Designing a minibinder against a helix-turn-helix regulator

The target is a helix-turn-helix transcriptional regulator from Monoglobus pectinilyticus, possibly a single domain of it.

Target sequence: MKGLCLVMFDYETFRINLKLSRKKLKITQEDIANSIDVSVKTISRIENSEIEPNLPTVIGILNYLNCSVEQFMTKTDDYERKTIINKINDYIDQLSEDEKNMLMKMLQEYNKGVD

Starting binder: DDDDDEKIIIEKLKSILKQAKDLYKTAEKNPDALEENQLILASLFSKLIILWFEYASKNPVSPEIIKLFEAAMKEILAVVRLFFKIEKSQ

No binding measurements enter this account; every structure and every effect is a prediction.

The first mutant is P60L/F84Y, and our model estimates that it leaves binding about unchanged. Binder position 60, in a loop, goes from grazing the target to having no steady contact. On helix 3, Y84 keeps phenylalanine's packing against target D98, E99 and M102, and its hydroxyl adds a hydrogen bond to D98. The pose also shifts, and the new bond brings no evident net gain. The starting design remains the running best.

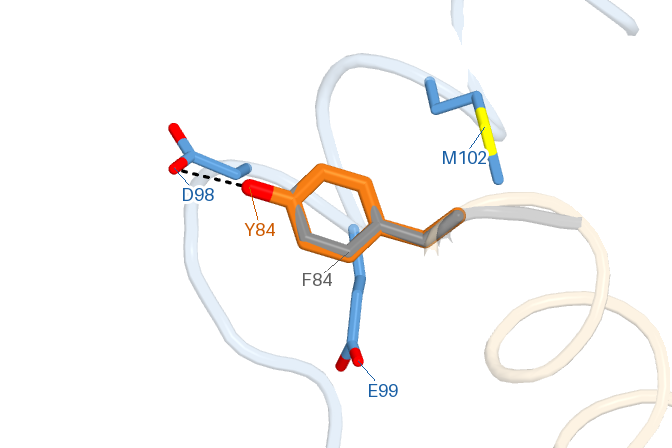
F84Y beside target D98, E99 and M102, with the old side chain gray, the new one orange and the target's residues blue. Dashes in these pictures mark polar contacts in a single prediction; a bond that most other predictions lack is treated as absent in the text.

Once L39M/F53L/E70D is in the sequence, predicted affinity is higher. On binder helix 2, L39 only brushes target E109 and Y110, whereas the longer, flexible methionine packs against both and against M106. Position 53 moves from target I85 to I88. On helix 3, the shorter D70 keeps the salt bridge to target K87 and adds a hydrogen bond to Y91. Any of these could help, and all three mutations are carried forward as the running best.

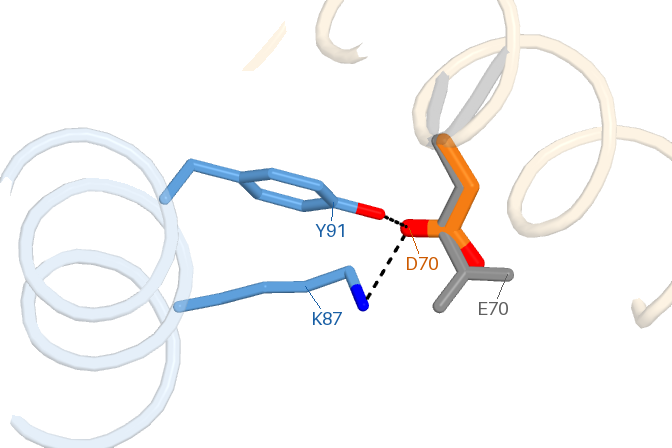
E70D with target K87 and Y91.

For the A42V/F45D/W52S mutant, we'd expect far weaker binding than the running best's. The model cannot place this binder with confidence, so only the old contacts can guide us. A42 lies against target M106, L107 and Y110, F45 against I92 and L107, and W52 against I84, K87 and I88. Crowding the first site, putting a charge in the second and stripping a large ring from the third could each spoil this mostly hydrophobic surface.

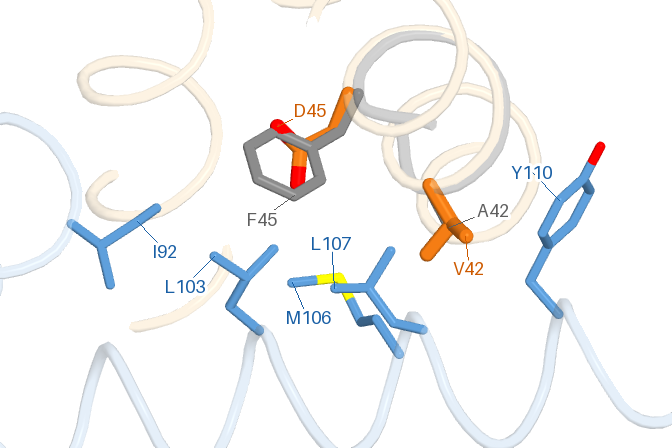
A42V and F45D laid onto the earlier pose, with target I92, L103, M106, L107 and Y110.

Our model estimates that F83L makes little difference to binding. The phenylalanine, late in binder helix 3, rests on target M102 and M106, while the smaller leucine hardly reaches M102. That packing seems dispensable, though with no gain F83 stays.

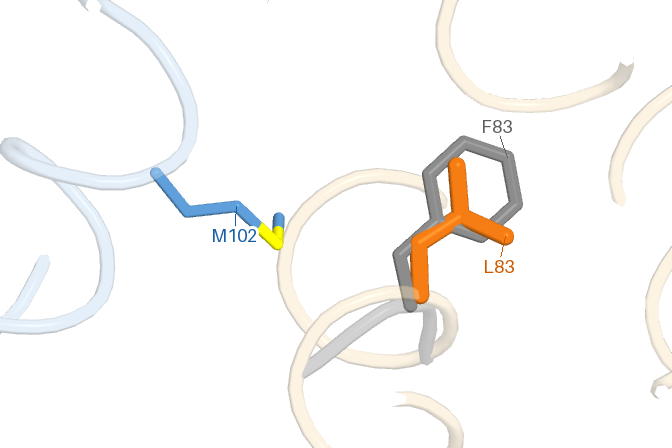
F83L near target M102.

With I49P in the sequence, affinity is predicted to be about the same. Both side chains pack on target I88, and neighboring contacts rearrange: binder F45 gains I88 as W52 loses it. Proline usually strains a helix, and the contacts do not explain why it is tolerated in helix 2. It is not kept.

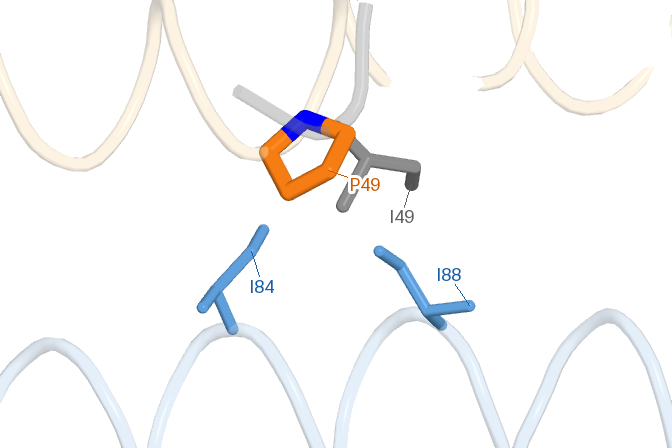
I49P with target I84 and I88.

We'd expect the L77V/F84V mutant to bind on par with the running best. V77 still meets target Y91 and L95 but loses Q94, and V84 touches the same residues as phenylalanine did. Binder V80 and R81 move their packing from target L95 to E99, and binder K88 forms a salt bridge with D98. Gains and losses may cancel, and neither mutation is kept.

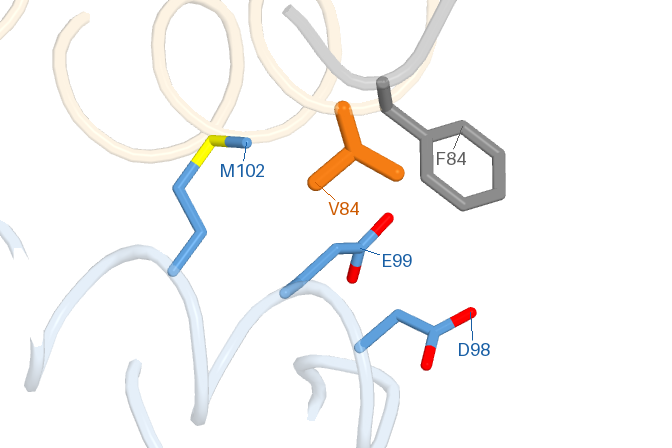
F84V against target D98, E99 and M102.

By our model's estimate, F83W/E87Y diminishes binding. W83 keeps target M106 but loses M102, which binder position 87 only skims as either glutamate or tyrosine. Binder M39 also loses M106, and L77 loses Q94. Perhaps the added bulk unsettles nearby packing, but we cannot assign the loss to either ring.

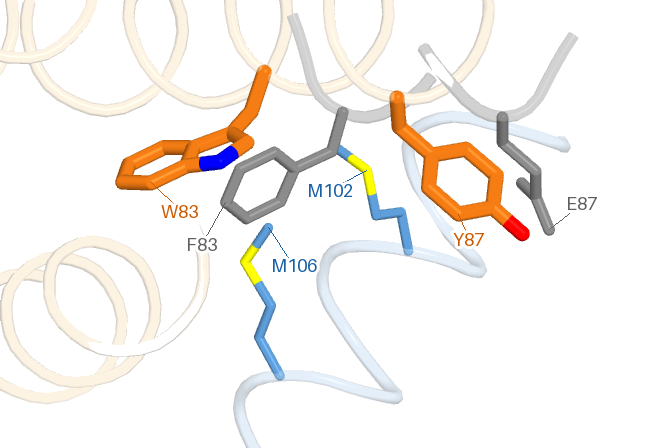
F83W and E87Y near target M102 and M106.

Once R81Q is in the binder, predicted affinity is essentially unchanged. The arginine, on helix 3, hydrogen-bonds to the backbone of target Q94, forms a salt bridge with E99 and packs on L95. Glutamine keeps only the packing. The polar links seem to be worth little, as is common where water competes for them. R81 stays.

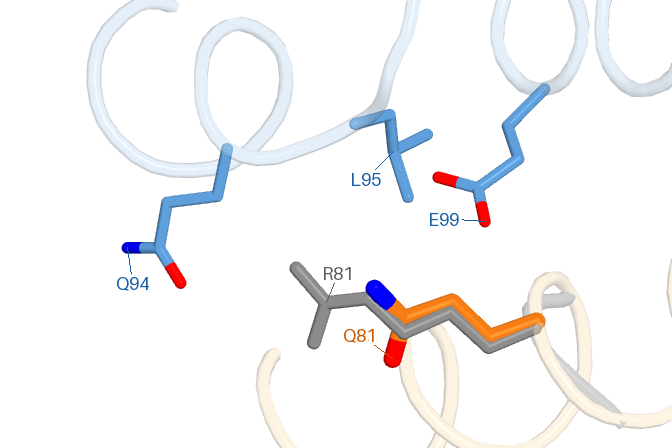
R81Q with target Q94, L95 and E99.

For the V80I/F84Y mutant, we'd expect stronger binding than the running best's. Isoleucine's extra carbon lets binder position 80 reach target L103 as well as L95, and Y84 again hydrogen-bonds to D98. Since F84Y gave no net gain alongside P60L, fuller hydrophobic packing at 80 is a tempting explanation, but V80I is not tested alone. This becomes the running best.

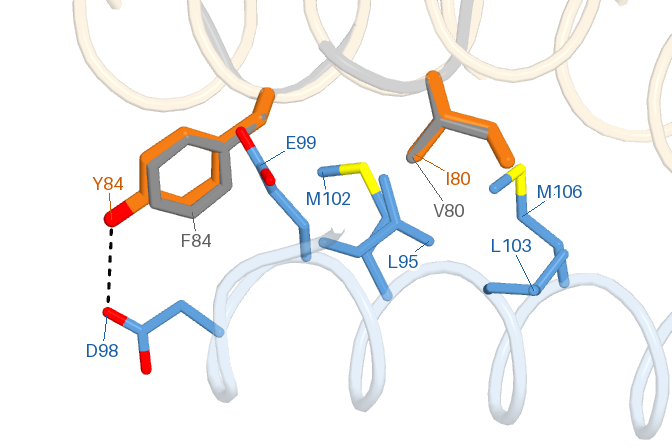
V80I and F84Y with target L95, D98, E99, M102, L103 and M106.

Our model estimates that L77N leaves binding much as it was. Binder L77 packs on target Y91, Q94 and L95. Asparagine keeps L95 and hydrogen-bonds to the backbone of Y91, which may offset the lost packing. Leucine is retained.

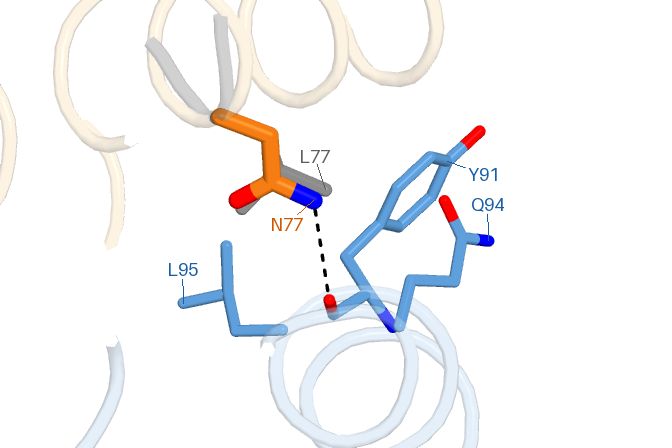
L77N with target Y91, Q94 and L95.

With A42Q/P60V in the sequence, predicted affinity is far lower. Binder position 60 has no steady target contact before or after. Q42 gains a hydrogen bond to the backbone of target M106 but loses L107, and binder M39 comes away from M106, E109 and Y110. The likely reading is that glutamine props the helices apart where alanine lets them meet.

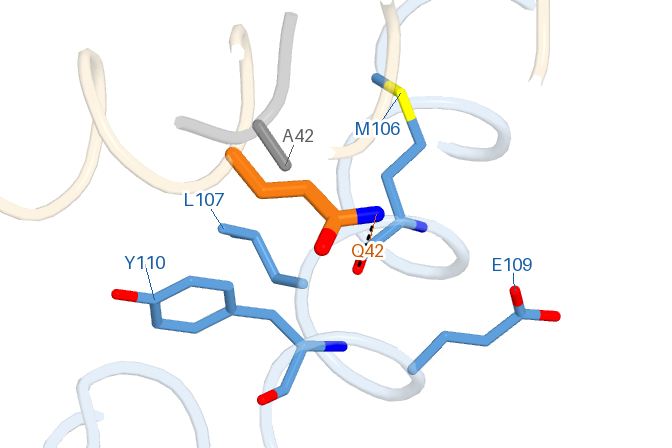
A42Q with target M106, L107, E109 and Y110.

We'd expect the A42E mutant to bind far more weakly than the running best. No reliable pose emerges, and this time a single mutation is responsible. Alanine's methyl group sits among target M106, L107 and Y110, where glutamate presumably brings both too much volume and a charge that is costly to bury.

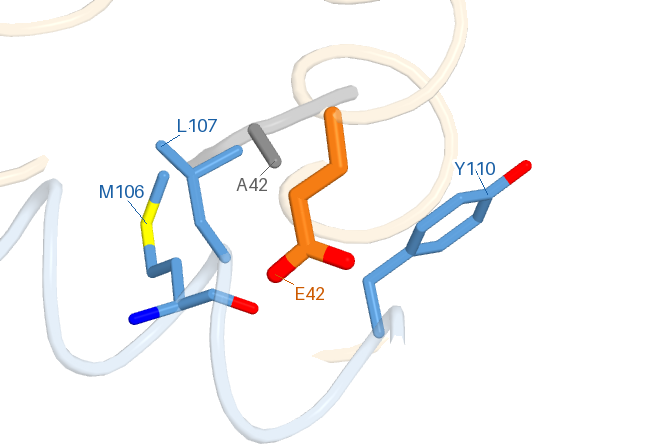
A42E with target M106, L107 and Y110.

Our model estimates that W52M boosts binding. The tryptophan spans target I84, K87 and I88, while methionine packs only on I84. Meanwhile binder F69 gains I88, and A56 moves from target I84 to E80. A slimmer, flexible side chain may let its neighbors settle better, so the residue that touches more need not be the better choice. W52M joins the running best.

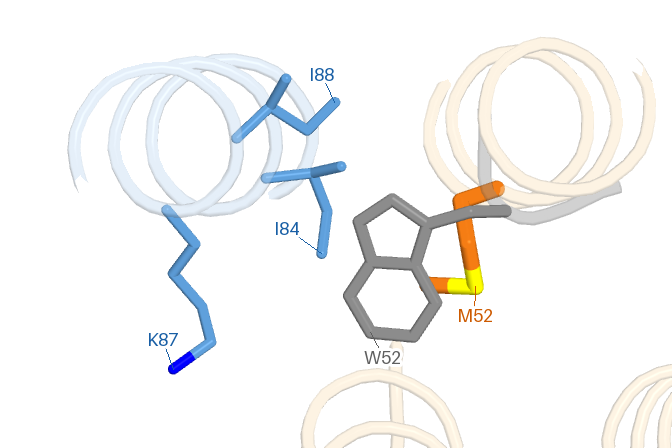
W52M with target I84, K87 and I88.

Once P60F/R81M/Y84L is in the sequence, predicted affinity is lower. F60 merely grazes target L20. Binder M81 gives up L95 and the hydrogen bond to Q94's backbone, and packs on E99 instead. L84 keeps tyrosine's packing but cannot hydrogen-bond to D98. Losing these bonds together may matter, although R81Q alone was tolerated and the mutations cannot be separated here.

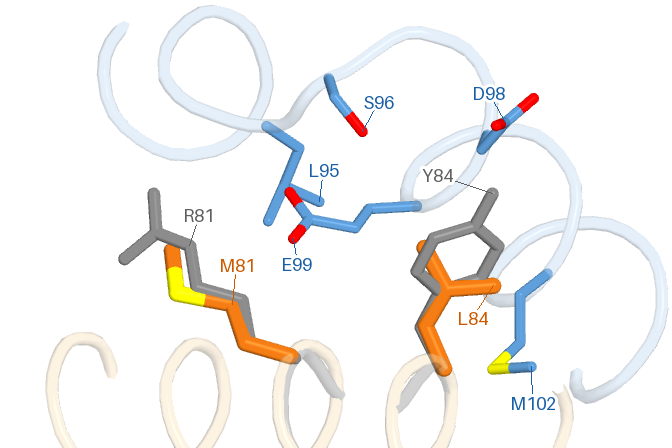
Y84L and R81M with target L95, S96, D98, E99 and M102.

For the I49T mutant, we'd expect binding on par with the running best's. Threonine, branched like isoleucine, still packs on target I88. As with proline, a smaller side chain seems enough to hold this contact. I49 stays.

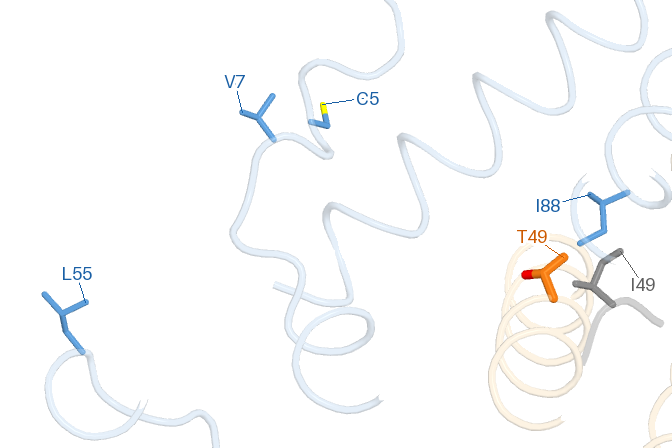
I49T with target C5, V7, L55 and I88.

Our model estimates that S43G has little effect on binding. Binder S43 rests against target Y110, and glycine all but loses that contact. Serine apparently contributes little, but removing it gains nothing, so it remains.

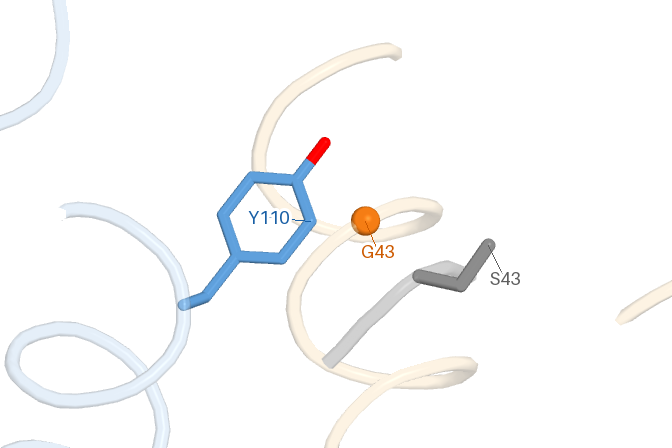
S43G beside target Y110.

With M39L/K58I/K74Q in the sequence, predicted affinity holds about level. L39 packs on target E109 and Y110 but loses M106, and Q74 lies on Y91 as lysine did. I58 brushes target I16, K19 and L20, while binder P60 picks up K23 and K24. This suggests that methionine is not essential at 39, though the new contacts could mask a loss. None of the mutations is kept.

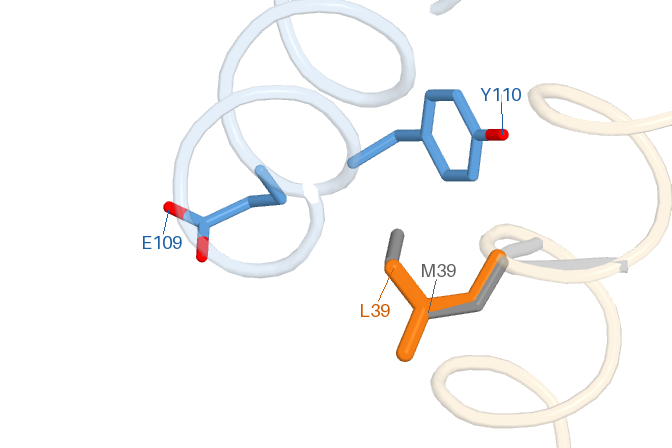
M39L with target E109 and Y110.

For the A42F/L53V/Y84K mutant, we'd expect far weaker binding than the running best's. F42 keeps alanine's partners and adds target L103, but binder S43 loses Y110, F45 loses L107 and I80 loses L103. V53 leaves target I84 and I85 for the target's R81, and K84 lacks the hydrogen bond to D98. All three may contribute, but the lost packing around position 42 again suggests a site too tight for a larger residue.

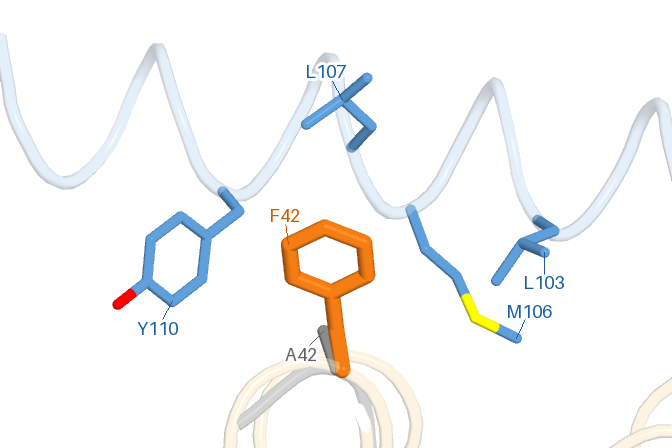
A42F with target L103, M106, L107 and Y110.

The best design overall carries L39M/W52M/F53L/E70D/V80I/F84Y. It is predicted to bind far better than the starting design, and the model is confident of its interface.

Final binder: DDDDDEKIIIEKLKSILKQAKDLYKTAEKNPDALEENQMILASLFSKLIILMLEYASKNPVSPEIIKLFDAAMKEILAVIRLFYKIEKSQ

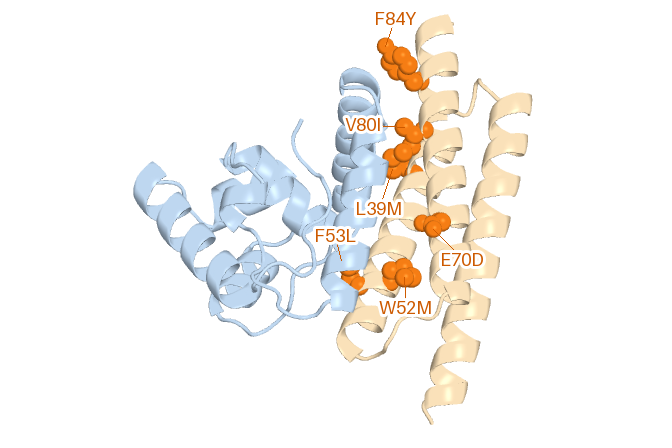
The final complex, with the target pale blue, the binder pale orange and the side chains that differ from the start as orange spheres.

The predictions favor a binder that lays helices 2 and 3 along the target's mostly hydrophobic stretch from I84 to Y110. The clearest preference is for alanine at binder position 42, against target M106, L107 and Y110. Around it, the best design uses nonpolar side chains: M39 on target M106, E109 and Y110, F45 on I92, L103 and L107, L53 on I84 and I85, and I80 on L95 and L103. At binder position 52, facing target I84, methionine is favored over tryptophan.

The favored polar contacts are binder D70 with target K87 and Y91, and binder Y84 with target D98, though each arrived together with other mutations. Binder positions 43, 49, 77, 81 and 83 each accept a smaller residue with little predicted change. The predictions argue against paired bulky rings at 83 and 87, against changing 60, 81 and 84 together to nonpolar residues, and above all against a larger or charged side chain at 42, since every mutant that replaces this alanine is expected to bind far more weakly.